# Changing a nanobody against a Burkholderia FixH family protein

The target was a FixH family protein from Burkholderia: MTRTTASGAYVVTLEPPTTPPPLNRIHVWTVSVSRASGESVRGARIDVSGGMPQHGHGLPTRPRVVEIDGNGAYRLQGMKFSMPGWWTITLKVRDAQRDDDVTFNVVLPPAAAS

The starting nanobody, numbered sequentially along its chain, was: QVQLVESGGALVQPGGSLRLSCAASGFTVSSYIMSWYRQAPGKEREWVAAIFPGSDYTSYEDSVKGRFTISRDDARNTVYLQMNSLKPEDTAVYYCARWEEVGGKYNAYWGQGTQVTVSS

All structures and binding outcomes here were predicted by a model, and none was measured in an experiment.

## F52I and Y57W

The first mutant combined F52I and Y57W in CDR2 and was computed to be favorable. Ile52 kept the phenylalanine's contacts with target Trp86 and Asn105 but let go of Val107. Trp57 gave up the tyrosine's contact with target Arg3 and its hydrogen bond to the Asn105 backbone, and lay along the strand from Asn105 to Val107. The broad indole may have covered that strand better, though neither change was tested alone. Both entered the parent sequence.

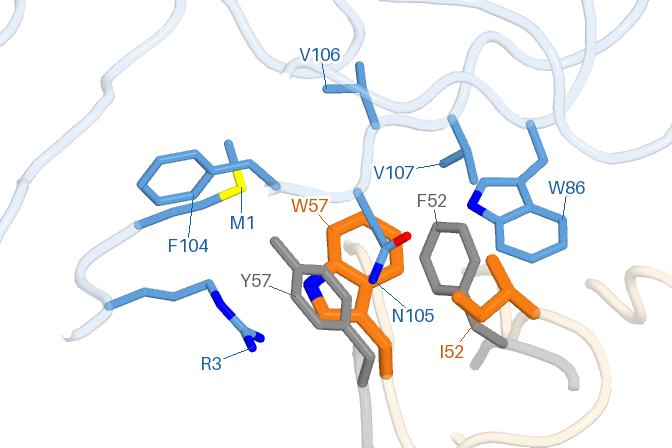
Y57W and F52I near target Trp86 and Asn105 to Val107, with old side chains in gray, new ones in orange and target residues in blue. The close-ups each come from a single predicted structure, whose polar contacts are dashed; the discussion ignores those that don't recur across predictions.

## W57M and E101Q

With W57M in CDR2 and E101Q in CDR3, the nanobody was less likely to bind, by the model. Met57 reached target Asn105 but no longer Val106 or Val107, while Gln101 hydrogen-bonded to target His55 as the glutamate had. Reduced coverage of the strand seemed the likelier cost.

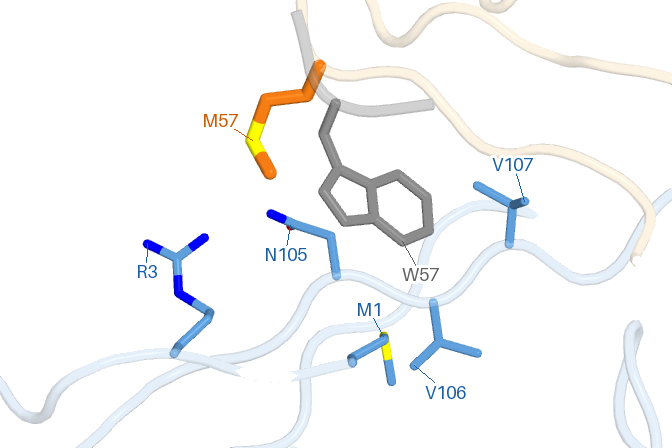
W57M beside target Asn105, Val106 and Val107.

## I52N

On its own, I52N in CDR2 was computed to be strongly unfavorable. Isoleucine had rested against target Trp86 and Asn105, whereas asparagine only grazed Trp86. A polar amide was probably a poor substitute for hydrocarbon beside that large aromatic ring.

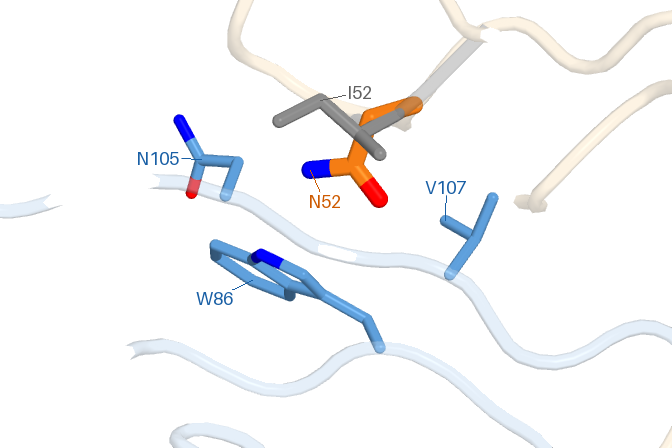
I52N with target Trp86, Asn105 and Val107.

## S31L and S59H

Pairing S31L in CDR1 with S59H in CDR2 made binding less likely, by the model. Leu31 remained at the fringe of target Gln54, like the serine before it. His59 made firmer contact with target Val107, but binder Trp57 lost target Val106, and binder Trp47 lost target Thr19. The histidine may have crowded its neighbors.

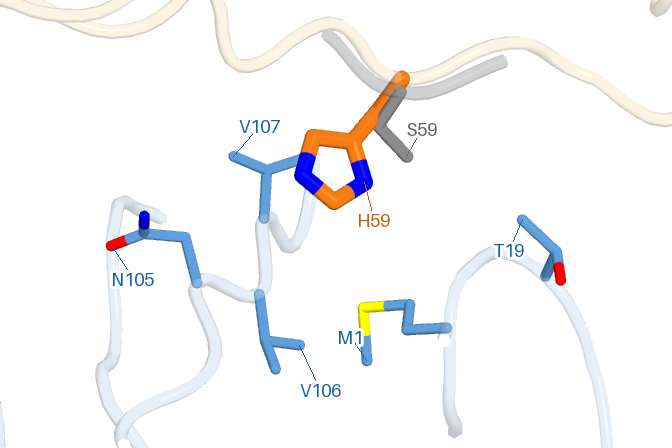
S59H near target Thr19 and Val107.

## K105R

The CDR3 change K105R was computed to be neutral. Neither lysine nor arginine made a lasting contact with the target, so exchanging one positive side chain for another presumably mattered little. The parent sequence kept its lysine.

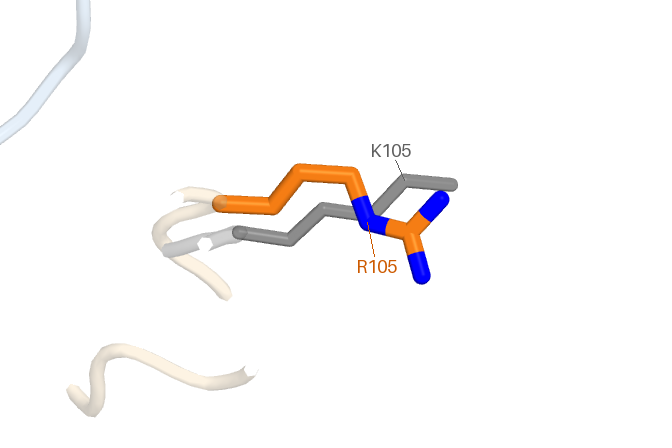
K105R, with no target residue near enough to be drawn.

## W57L

By the model, W57L in CDR2 left the nanobody much less likely to bind. Where tryptophan had spanned target Asn105 to Val107, leucine merely brushed Asn105 and Trp86. Binder Trp47 and Pro53 lost contacts too. Being hydrophobic was apparently not enough here without the reach and flat face of a ring.

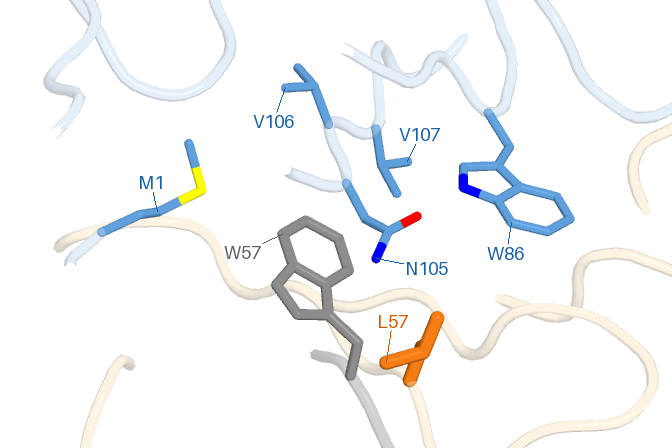
W57L alongside target Trp86 and Asn105 to Val107.

## A50W and N107Y

A mutant carrying A50W in CDR2 and N107Y in CDR3 was computed to be highly unfavorable. Binder Ala50 had only skimmed target Val107, as binder Asn107 had target Pro110. With both enlarged, the model could not place the nanobody reliably. There may have been too little room for a ring, but no dependable contacts were available to show it.

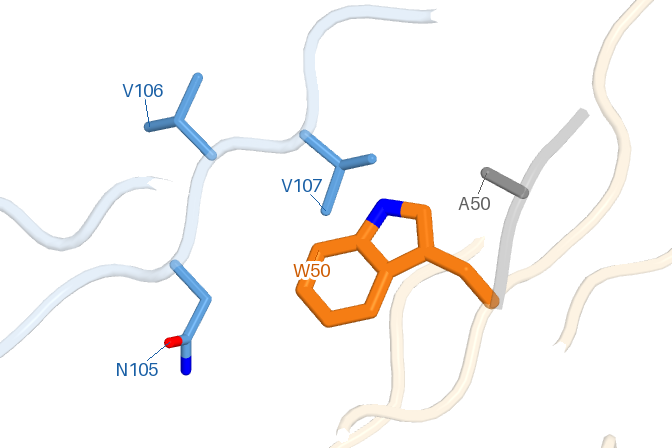
A50W next to target Asn105, Val106 and Val107.

## I52H and A108V

Together, I52H in CDR2 and A108V in CDR3 were computed to be unfavorable. His52 stayed against target Trp86 but lost Asn105, and binder Pro53 slipped off that same tryptophan. Val108 met target Pro110 more fully than alanine had. Any benefit there may have been outweighed by a more polar side chain at binder position 52.

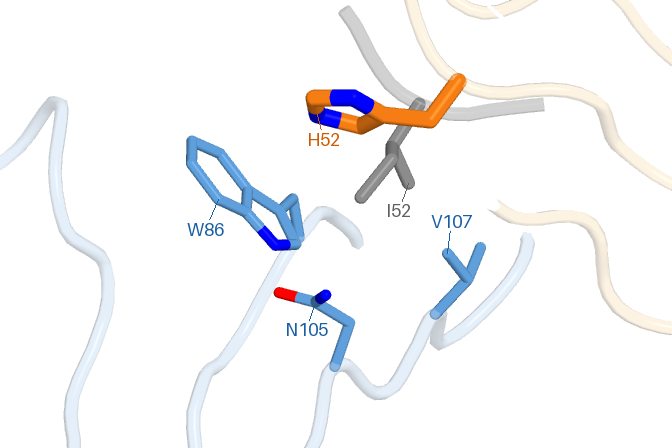
I52H among target Trp86, Asn105 and Val107.

## N107T

After N107T in CDR3, the nanobody was about as likely to bind as before, by the model. Threonine, like asparagine, made only glancing contact with target Pro110, suggesting that either small polar residue could sit at this edge. The change was not kept.

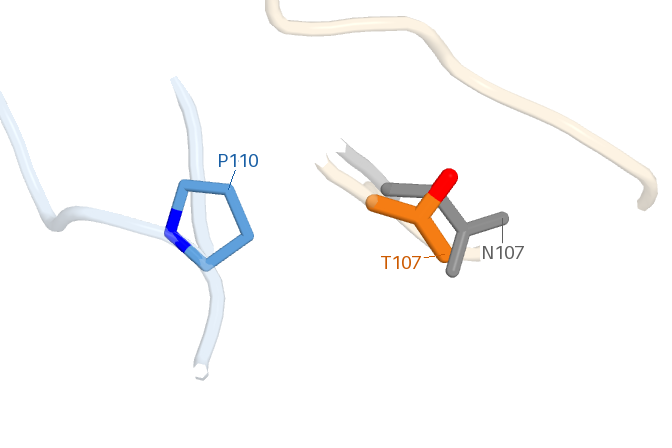
N107T near target Pro110.

## E101Y

The single change E101Y in CDR3 made the nanobody more likely to bind, by the model. Tyrosine lost the glutamate's hydrogen bond to target His55 but still leaned on that residue, and it also reached Met83. An aromatic ring can nestle against both histidine and methionine, which plausibly repaid the lost bond. Elsewhere, binder Asp62 regained a backbone-to-backbone hydrogen bond with target Thr19. Tyr101 joined the parent sequence.

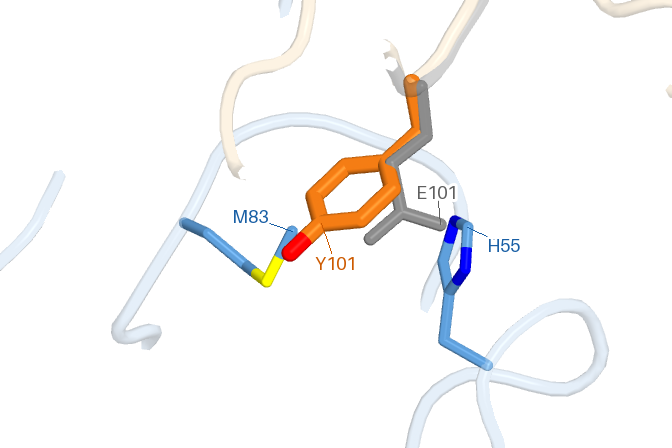
E101Y with target His55 and Met83.

## I52N and W57Q

Combining I52N and W57Q in CDR2 was computed to be very unfavorable. Asn52 touched target Trp86 but lost Asn105. Gln57 formed a hydrogen bond to target Asn105 while giving up Val106 and Val107, and the binder's framework lost hydrogen bonds to target Thr19. Since I52N had already been costly alone, the glutamine's share was unclear, but its new bond did not rescue the mutant.

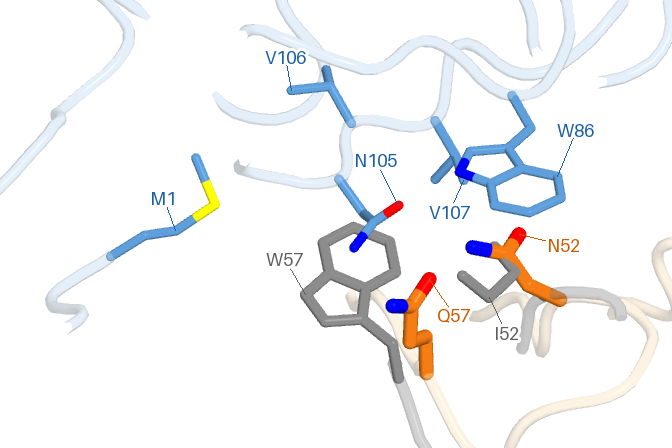
W57Q and I52N beside target Trp86 and Asn105 to Val107.

## Y101M and Y106L

Binding became less likely, by the model, with Y101M and Y106L in CDR3. Met101 held target Met83 and added Pro84 but lost His55. Binder Tyr106 had touched target Met52, His55 and Met83 to Gly85, with a hydrogen bond to His55, whereas Leu106 lay against target Pro110. Neither position now engaged the histidine, a possible reason for the decline.

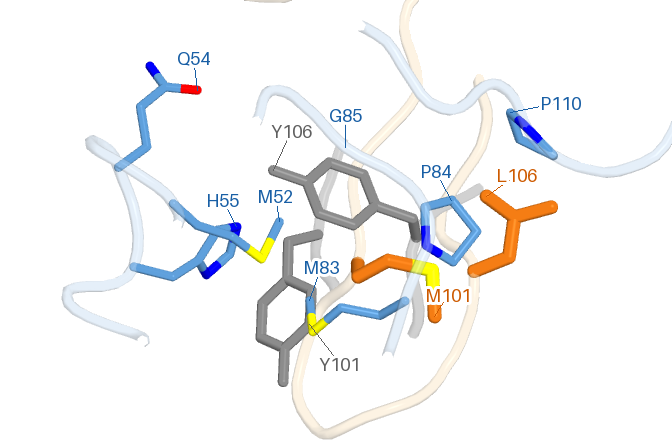
Y106L and Y101M amid target Met52, His55, Met83, Pro84 and Pro110.

## I33Y and I52W

Introducing I33Y in CDR1 and I52W in CDR2 gave a mutant far less likely to bind, by the model. Both isoleucines had sat against target Trp86, and with aromatic rings in their place no trustworthy arrangement of the complex emerged. The space around that tryptophan may have been overfilled.

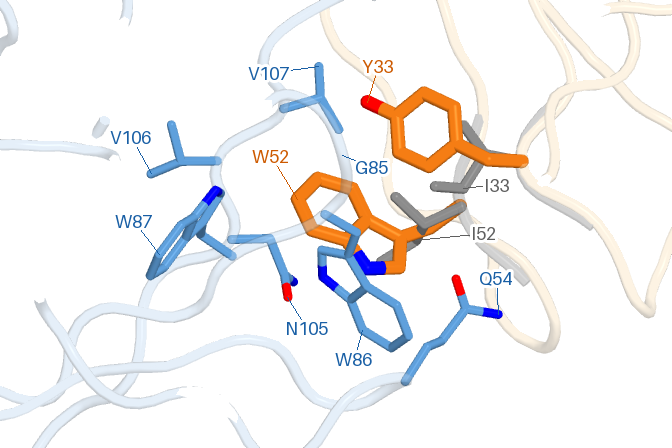
I52W and I33Y, overlaid on the parent's pose, near target Trp86 and Asn105 to Val107.

## W99V and Y101Q

The CDR3 changes W99V and Y101Q were computed to be strongly unfavorable. Binder Trp99 had bridged target Gly85 and the stretch from Val107 to Pro110, while Tyr101 had covered target His55 and Met83. Without these rings, the model was unsure where the nanobody belonged. Lost nonpolar surface was a likely cause, though it could not be apportioned between the changes.

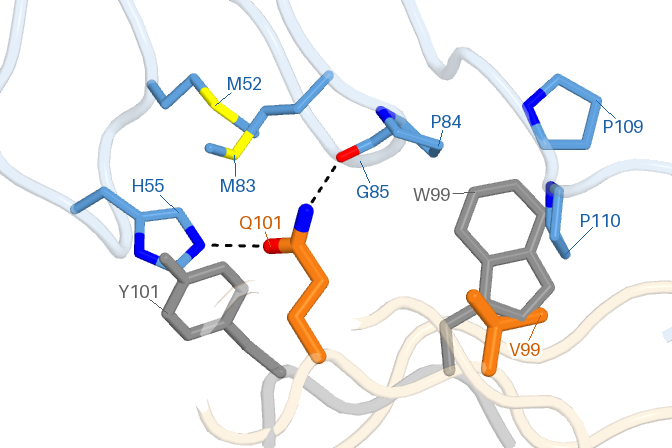
Y101Q and W99V with target His55, Met83, Gly85, Pro109 and Pro110.

## I33Q and P53H

With I33Q in CDR1 and P53H in CDR2, binding was much less likely, by the model. The isoleucine and proline had both touched target Trp86, and the mutant had no convincing docked position. More polar side chains may have spoiled that patch, or removing proline may have altered the loop's shape.

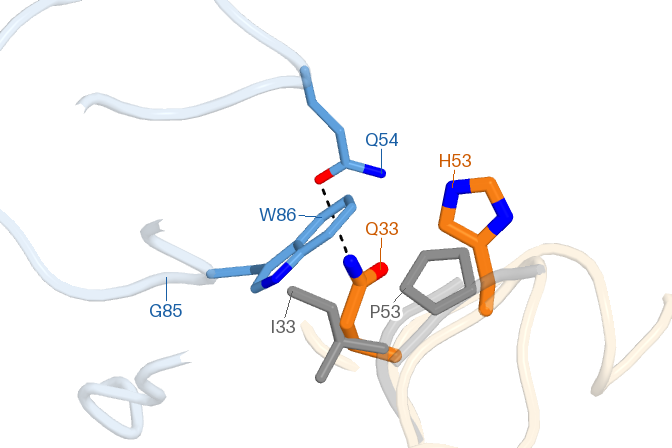
I33Q and P53H near target Gln54, Gly85 and Trp86.

## W57Y and Y101K

The reversion W57Y in CDR2, made with Y101K in CDR3, was computed to be unfavorable. Tyr57 recovered its hydrogen bond to the backbone of target Asn105 but lost Val106 and Val107. Lys101 still touched target His55 and Met83, although a flexible, charged chain may have suited them less than a ring. Either change could have been responsible.

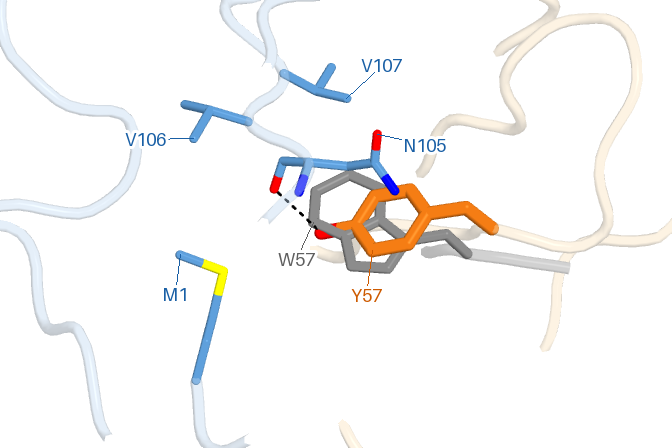
W57Y alongside target Asn105, Val106 and Val107.

## Y106L

Tested alone, Y106L in CDR3 was computed to be roughly neutral. Leucine kept target Pro84 and added Pro110 while shedding the tyrosine's other contacts, and binder Tyr101 picked up target Met52. This suggested that the earlier pairing with Y101M had suffered from losing Tyr101, or from losing both rings at once. The parent sequence retained Tyr106.

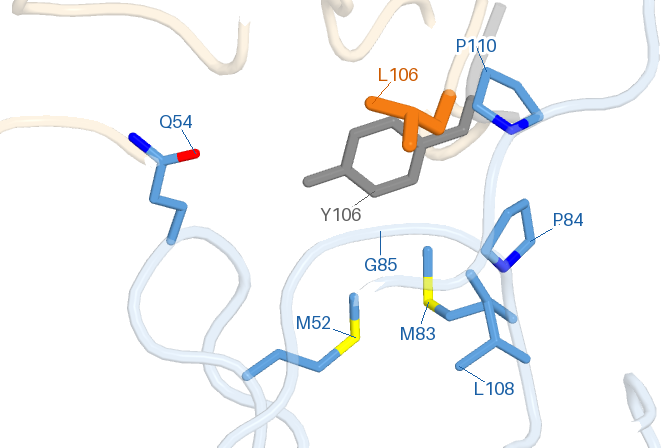
Y106L among target Met52, Met83, Pro84 and Pro110.

## W57V and A108Q

By the model, the mutant with W57V in CDR2 and A108Q in CDR3 was less likely to bind. Val57 kept target Asn105 but fell short of Val106 and Val107. Binder Ala108 had hardly met target Pro110, whereas glutamine hydrogen-bonded to the backbone of target Ala111 and Ala113. These bonds near the chain's end apparently did not make up for the missing indole.

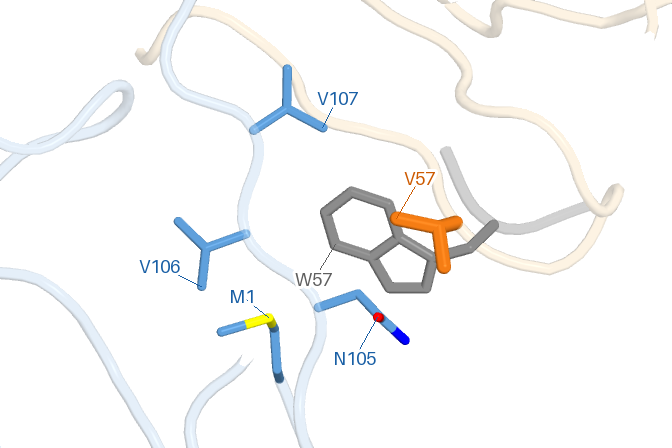
W57V next to target Asn105, Val106 and Val107.

## I33V and Y106F

Making I33V in CDR1 along with Y106F in CDR3 was computed to be favorable. Val33 preserved the contact with target Trp86. Lacking the hydroxyl, Phe106 lost the hydrogen bond to target His55, and it left Met83 to Gly85 to lie against Met52, Gln54 and His55. Binder Tyr101 now hydrogen-bonded to that histidine, and the backbone of binder Ser31 to target Gln54. Trimming the side chains may have let the loops settle differently, though neither change could be credited alone. Both were carried forward.

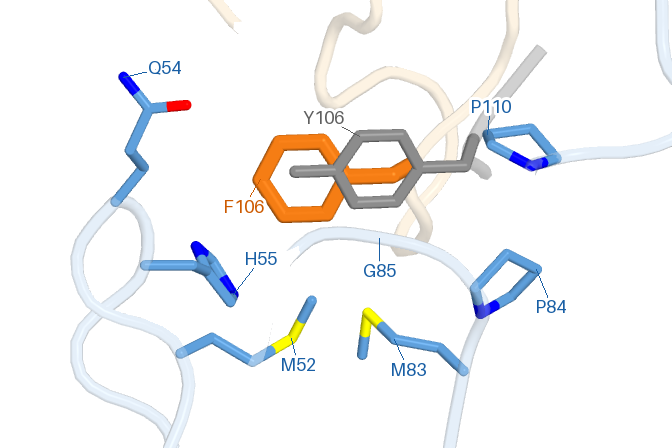
Y106F with target Met52, Gln54, His55 and Met83.

## The design with I33V, F52I, Y57W, E101Y and Y106F

That mutant was the best overall, and its sequence was: QVQLVESGGALVQPGGSLRLSCAASGFTVSSYVMSWYRQAPGKEREWVAAIIPGSDWTSYEDSVKGRFTISRDDARNTVYLQMNSLKPEDTAVYYCARWEYVGGKFNAYWGQGTQVTVSS

By the model, it was far more likely to bind than the starting nanobody, although its interface was predicted with only moderate confidence.

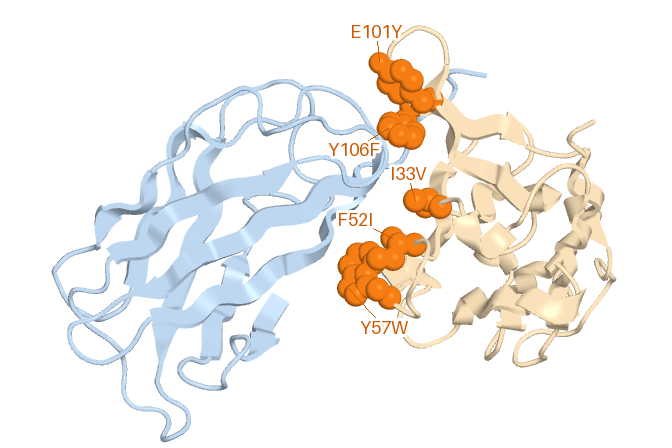
The whole final complex, with the target in pale blue, the binder in pale orange and side chains that differ from the start as orange spheres.

## What the predictions favored

The predictions favored broad aromatic side chains along the target's stretch from Asn105 to Pro110. Binder Trp57 covered one end and Trp99 the other, supported by framework Trp47 and a hydrogen bond from Tyr37 to the backbone of target Pro110. Every mutant that replaced Trp57 fared worse, even when it gained hydrogen bonds.

Around target Trp86, the preference was for compact nonpolar residues, supplied by binder Val33, Ile52 and Pro53. At target His55 and Met83, it was for tyrosine at binder position 101, the only gain traced to a single change. Binder position 106 was more tolerant: leucine did about as well as tyrosine, and the best design carried phenylalanine.

The predictions argued against polar side chains at binder position 52 and against shrinking Trp57. On the less direct evidence of paired changes, they also discouraged large rings at both 33 and 52 or both 50 and 107, polar residues at 33 and 53, and removing the rings at 99 and 101. Conservative changes at binder positions 105 and 107 made no appreciable difference to predicted binding.